# Nanobody substitutions against a BadM/Rrf2 family regulator

The target is a BadM/Rrf2 family transcriptional regulator from the Terrabacteria group.

Target sequence, possibly a single domain: MQLNKTTDYAVRIVMFLSQQNDIVTSEEISEATQVSKNYIMRILRKLSKAGLLKMVRGTKGGFQVAKPADEISLYDVIVIMEPTIQINPCLEDEEDCSLYATGSCPVRRFYLSLQEELESKLKSTTIEKLKNSGGGVRYLDSS

Starting nanobody, numbered sequentially along the chain: QVQLQESGGGLVQPGGSLRLSCAASGTTLRFSAMGWYRQAPGKERELVASIDEYGDTRYAESVEGRFTISRDNVKNTLYLQMNSLKPEDTAMYYCRDLWLRSWGQGTQVTVSS

The two are predicted to dock like this:
Amino acid sequence: MQLNKTTDYAVRIVMFLSQQNDIVTSEEISEATQVSKNYIMRILRKLSKAGLLKMVRGTKGGFQVAKPADEISLYDVIVIMEPTIQINPCLEDEEDCSLYATGSCPVRRFYLSLQEELESKLKSTTIEKLKNSGGGVRYLDSS
Amino acid sequence: QVQLQESGGGLVQPGGSLRLSCAASGTTLRFSAMGWYRQAPGKERELVASIDEYGDTRYAESVEGRFTISRDNVKNTLYLQMNSLKPEDTAMYYCRDLWLRSWGQGTQVTVSS
């Protein structure tokens, strides 16, 4: 599984908005996150339709998070933005399984266990936890 | 508390150059998304250039190729190098921390013959 770039943008948008006290326009979100205007509205609408953001109309309109940062997980964002979060096609449909597994395939059972651990980790990783783990140090230093 | 102080503005002839500086305290620019905005008389503030926490830069179309945003992490200072200045670049220029949404006080740039 490799997350789409738009999913990374969505996480960045949610991280930004979770730190704001007020409604923020799509233009200001684009400027702060460097997500282009071409992508920003699609992502904002998708997150709003799913209930993670509130869209406020009007001349003072914009976006804000619909929940506190400790109630939004990486799982919540990823499942909105990704067509699938399954690590292997065998977990979605047995007919798509290149292992040709039927019944109790031990490799498929192992993948299922690994998938459950992945989802559990994503669900426990809230935006609040990510904000608190930042510490001002960057993983990708431009040295 | 974040404080941003711009300097380096002034009067310059068309085609000239200026380098704006923004000294920051209360925040570490290395880890911040920063921007330069400008406001001409009677107009709204507009983003001119930005640099994110990874060092990726973006520019308004009107200044691309002429302006360069950069930062010096040792001096905790944001820069805007402005080359080939035009009269329409005349504005008050502001430094901003984009995530804290805090502003500097501004420095005037005037391009006239």

All structures and binding outcomes here are computed predictions, with no affinity measurements behind them.

## The CDR1 and CDR3 loops

The S32Y variant is a far poorer predicted binder than the starting design, which remains the current lead. Ser32 in CDR1 only grazes target Arg138, and with tyrosine there the complex cannot be modelled reliably. The site may lack room for an aromatic ring.

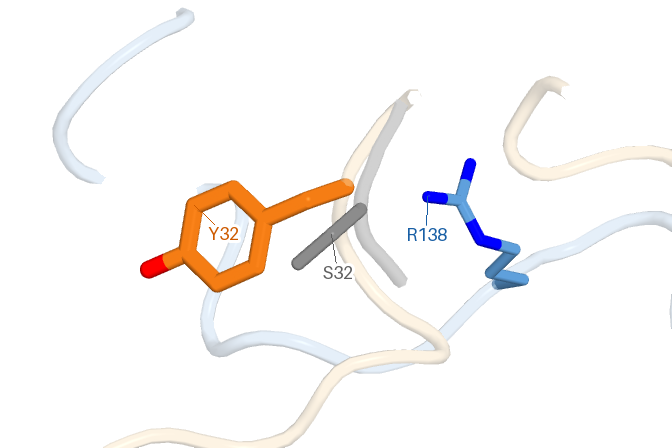
S32Y laid onto the earlier pose near target Arg138, with the old side chain in gray, the new one in orange and the target in blue. Here and below, any dashes link polar atoms that lie close in one sampled model; the discussion ignores those that don't recur across predictions.

W99I, in CDR3, is far inferior by the score. Binder Trp99 rests against target Met15, Phe16, Gln19 and Ala32. Its backbone hydrogen-bonds to target Gln20, and its side chain to the Ala32 backbone. Isoleucine is hydrophobic but has neither the broad ring nor its NH donor, which plausibly explains why no dependable pose emerges.

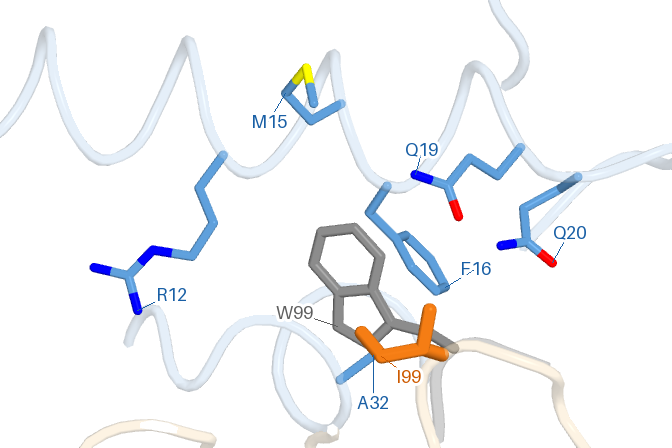
W99I laid onto the earlier pose, with target Arg12, Met15, Phe16, Gln19, Gln20 and Ala32.

L100K gives a far better predicted binder and becomes the current lead. Neither leucine nor lysine at this CDR3 position keeps a steady hold on the target, so contacts do not explain the gain. Lysine may suit a solvent-facing site better, or help the loop hold its shape.

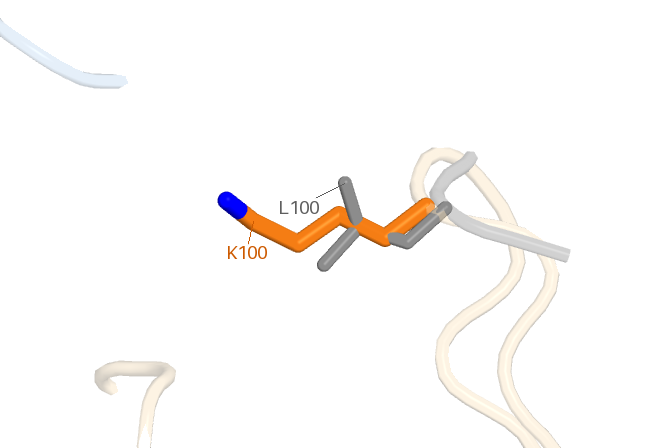
L100K, with no target residue near enough to be drawn.

By the score, L98F is far inferior to the current lead. Leu98 in CDR3 sits against Ala32 on a target helix, whereas the phenylalanine variant has no reliable placement. Both side chains are nonpolar, which suggests that shape matters here.

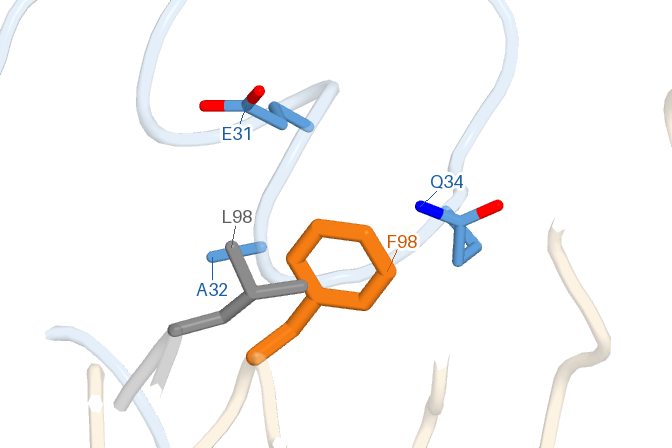
L98F with target Glu31, Ala32 and Gln34.

## CDR2 beside target Gln34

The D52E variant is a poorer predicted binder than the current lead. Aspartate and glutamate at this binder position both lie against Gln34, in a target loop. The extra methylene keeps the charge and adds no interaction, so the longer side chain may simply fit less comfortably.

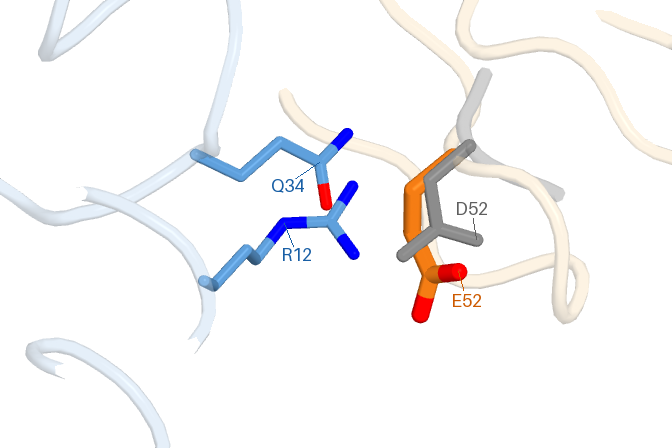
D52E with target Arg12 and Gln34.

D56E is about level with the current lead by the score and is not carried forward. Binder residue 56 hydrogen-bonds to target Gln34 through its own backbone, both before and after the substitution. A main-chain bond need not depend on side-chain length, which probably accounts for the tolerance.

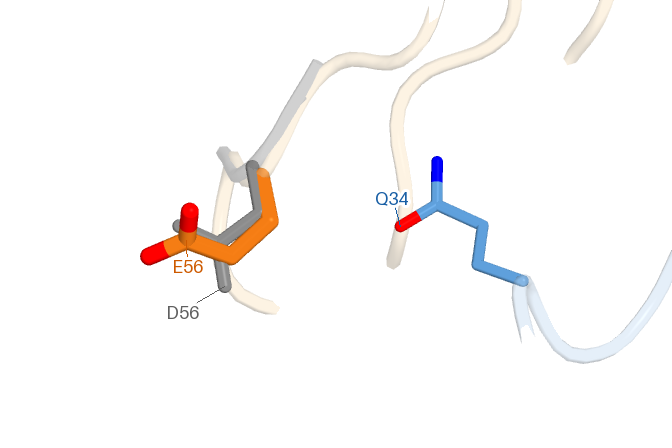
D56E with target Gln34.

## CDR3 and CDR2 across the target's helices and loops

W99H makes a far poorer predicted binder. In the current lead, Trp99 lies across target Arg12, Met15, Phe16 and Gln19 and keeps its hydrogen bonds to Gln20 and Ala32. Histidine offers an aromatic ring and an NH, yet yields no trustworthy pose. Its smaller, more polar ring probably cannot cover the same surface.

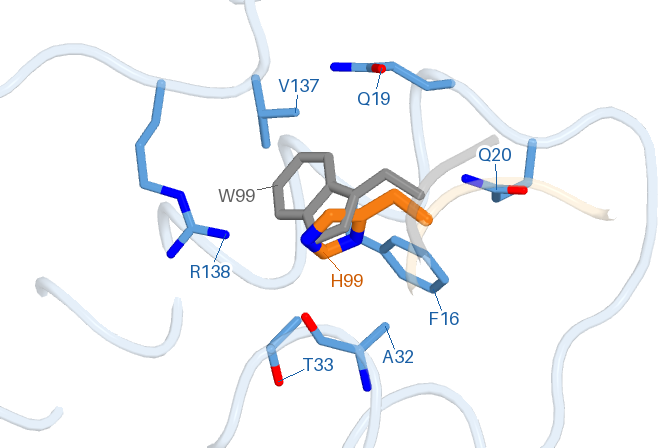
W99H laid onto the earlier pose, with target residues including Phe16, Gln19, Gln20 and Ala32.

Together, S50R and I51T are far inferior by the score. In CDR2, Ser50 hydrogen-bonds to target Gln34 while Ile51 only brushes it, and the double variant cannot be docked with confidence. Arginine may crowd the space of a small hydroxyl, or threonine may weaken the loop's hydrophobic support; the two effects cannot be separated.

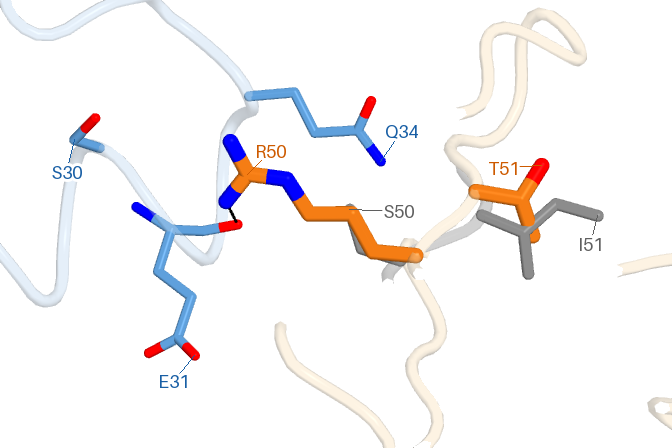
S50R and I51T with target Ser30, Glu31 and Gln34.

Combining Y54L with L98V produces a far poorer predicted binder, again without a reliable pose. Tyr54 in CDR2 has no lasting target contact, whereas Leu98 meets target Ala32. The shortening at binder position 98 is thus the likelier cause, although this pair alone cannot establish it.

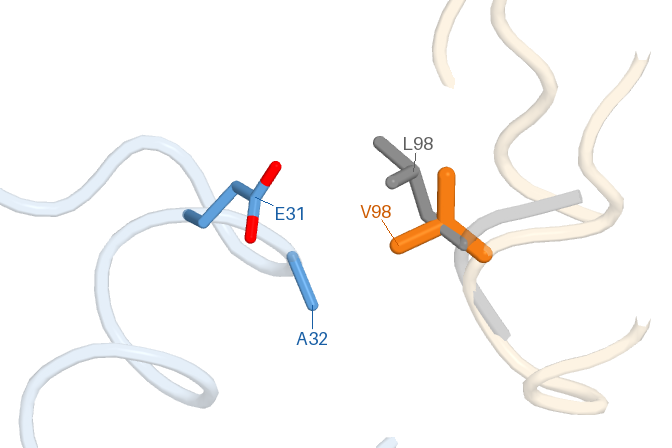
L98V in the double variant, with target Glu31 and Ala32.

The variant carrying R58A and R101G is far inferior by the score. Arg58 in CDR2 leans on target Gln34 and hydrogen-bonds to its backbone, while Arg101 in CDR3 forms salt bridges with target Asp22 and Glu28. Alanine and glycine can replace none of these side-chain interactions, and the pose becomes uncertain. Either loss, or both, could be responsible.

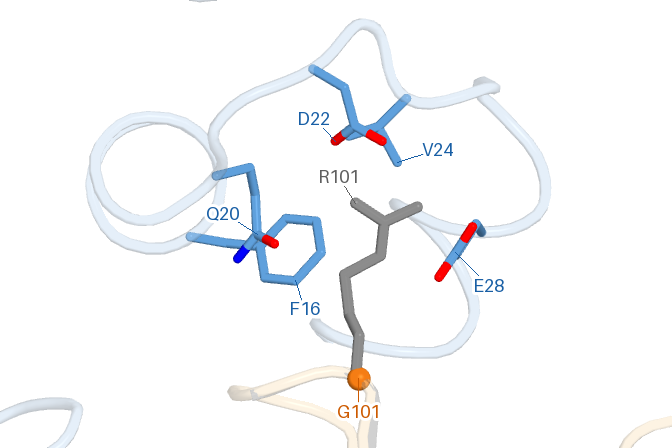
R101G in the double variant, laid onto the earlier pose, with target residues including Gln20, Asp22 and Glu28.

On its own, L98V is a far poorer predicted binder than the current lead. The packing of Leu98 on target Ala32 gives way to an unsettled model, so this substitution could account for the earlier result with Y54L. Valine is shorter and branches nearer the backbone, and it may not reproduce leucine's fit against the helix.

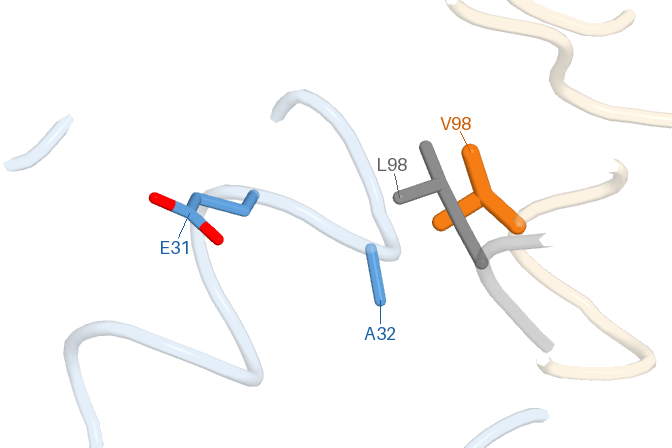
L98V with target Glu31 and Ala32.

T28I with D52N is superior by the score, and both substitutions join L100K in the current lead. Binder position 28, in CDR1, has no stable target contact as either residue. Asn52 retains the packing of Asp52 on target Gln34 and adds a hydrogen bond to it. An amide of aspartate's size that can donate as well as accept is a natural partner for glutamine. That bond is a plausible source of the gain, but neither substitution is tested alone.

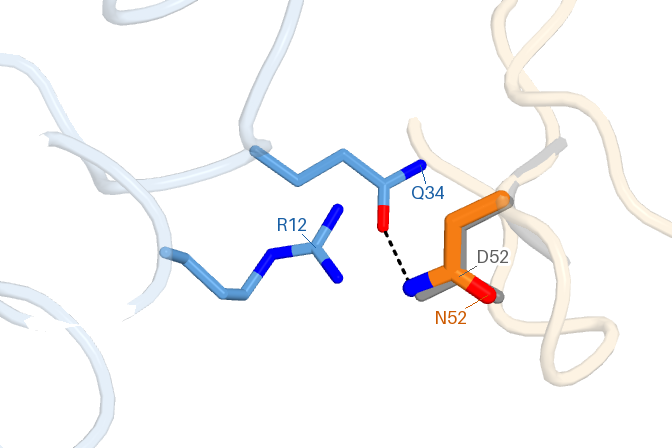
D52N in the double variant, with target Arg12 and Gln34.

R58K is a comparable predicted binder, and the current lead keeps its arginine. In this background binder Arg58 only packs against target Gln34, while lysine packs there and also hydrogen-bonds to its backbone. Either long, basic side chain appears to serve, and the added bond brings no clear advantage.

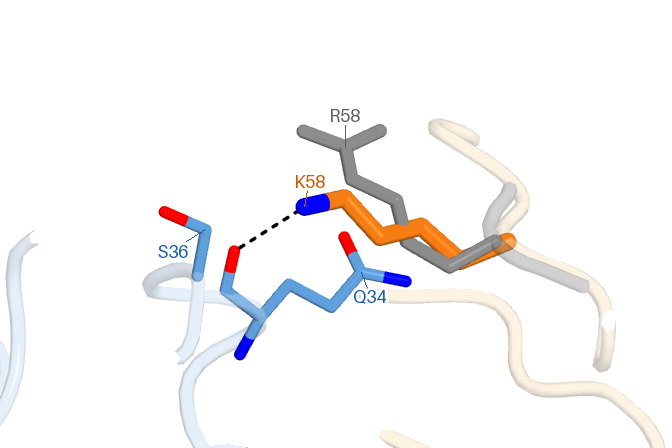
R58K with target Gln34 and Ser36.

With L98R, the variant is far inferior by the score and has no dependable pose. The substitution replaces the compact nonpolar contact on target Ala32 with a long, charged side chain. Although acidic Glu31 is adjacent on the target, any attraction seems insufficient to make up for the lost leucine fit.

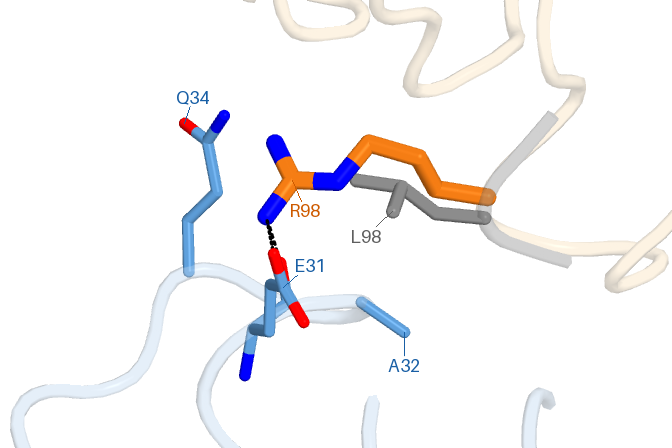
L98R with target Glu31, Ala32 and Gln34.

## The loops around target Arg12 and Ala32

A33V yields a better predicted binder and is carried into the current lead. Ala33 in CDR1 just reaches target Ala32, and valine lightly touches both Ala32 and Arg12. Binder Leu98 also gains packing on target Glu31. The two added methyl groups may fill a small gap and help seat CDR3, though their direct contacts are slight.

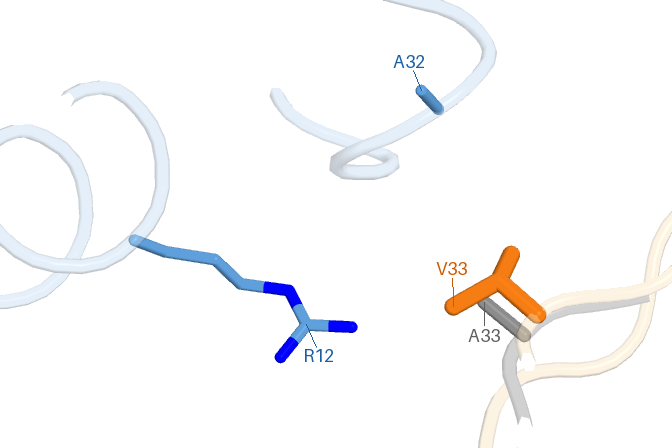
A33V with target Arg12 and Ala32.

The pairing of I28P and W99Y is far inferior by the score, and the nanobody shifts on the target. Binder Ile28 has no steady contact, and proline only skims target Tyr139. Tyr99 keeps packing on target Ala32 and reaches Leu140, but loses tryptophan's contacts with Arg12, Met15, Phe16 and Gln19 and both of its hydrogen bonds. Binder Arg101 gains a hydrogen bond to target Gln20, while binder Glu53 loses its salt bridge with target Arg12. Loss of the indole is the likely cause, in keeping with W99I and W99H, but proline may contribute.

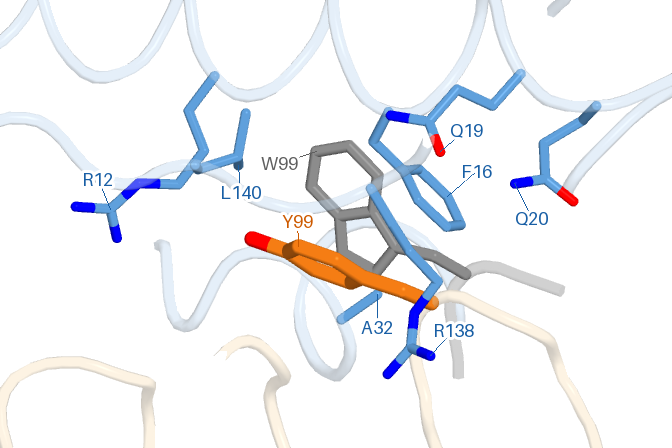
W99Y in the double variant, with target residues including Arg12, Phe16, Gln19, Ala32 and Leu140.

By the score, Y54D is roughly equivalent to the current lead and is not retained. Binder Tyr54 now sits at the fringe of target Arg12 and Arg138, and aspartate holds no steady contact with either. An acid near two arginines looks attractive, but no salt bridge forms, perhaps because the side chain is too short.

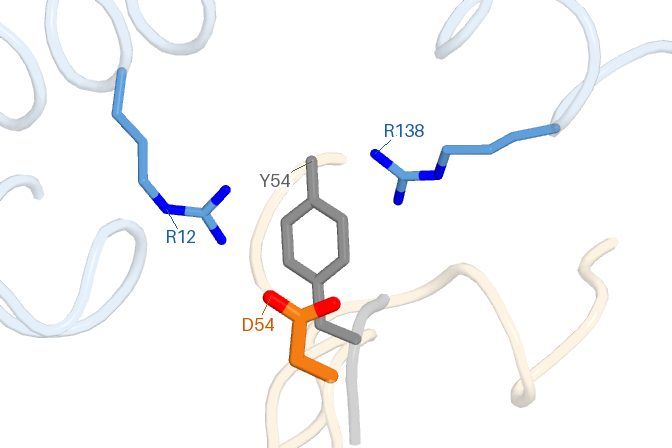
Y54D with target Arg12 and Arg138.

L98F, applied this time to a lead containing Ile28, Val33 and Asn52, is a far poorer predicted binder. Phenylalanine packs on target Glu31 and Ala32 just as leucine does, but the pose moves. In CDR2, Asn52 loses its packing on target Gln34 and Asp56 loses its backbone hydrogen bond to it. The bulkier ring appears to preserve its local contacts at the expense of another loop's.

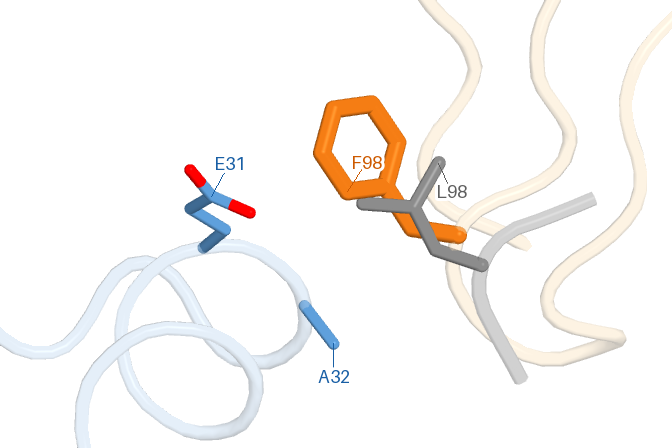
L98F with target Glu31 and Ala32.

## The interface as a whole

The best design overall carries T28I, A33V, D52N and L100K. It is a far better predicted binder than the starting nanobody, and its interface is modelled with confidence.

Final nanobody sequence: QVQLQESGGGLVQPGGSLRLSCAASGTILRFSVMGWYRQAPGKERELVASINEYGDTRYAESVEGRFTISRDNVKNTLYLQMNSLKPEDTAMYYCRDLWKRSWGQGTQVTVSS

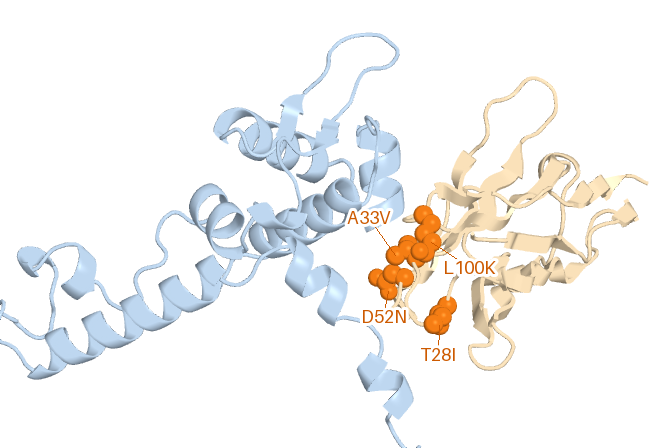
The final complex, with the target in pale blue, the binder in pale orange and the side chains that differ from the start as orange spheres.

The predictions favor a CDR3 that fits the target's helices closely. Binder position 99 calls for tryptophan, which spans target Arg12, Met15, Phe16, Gln19 and Ala32 and hydrogen-bonds to Gln20 and the Ala32 backbone. Position 98 calls for leucine against target Glu31 and Ala32.

Polar contacts surround this core. Binder Arg96 pairs with target Glu28, Arg101 with Asp22 and Glu28, and Glu53 with Arg12. Framework Tyr37 and Leu47 meet target Glu31, and binder Phe31 rests on target Arg138. None of these is varied alone, so their individual weight is unknown. Around target Gln34, the favored arrangement has short polar side chains at binder positions 50 and 52, a backbone hydrogen bond from 56, and arginine or lysine at 58.

Away from the main contacts, the predictions favor lysine at binder position 100 and valine at 33, and tolerate aspartate at 54. They argue against smaller replacements for Trp99, against shorter, bulkier or charged replacements for Leu98, and against tyrosine at 32 or glutamate at 52. They also disfavor removing Arg58 and Arg101 together, or combining arginine at 50 with threonine at 51.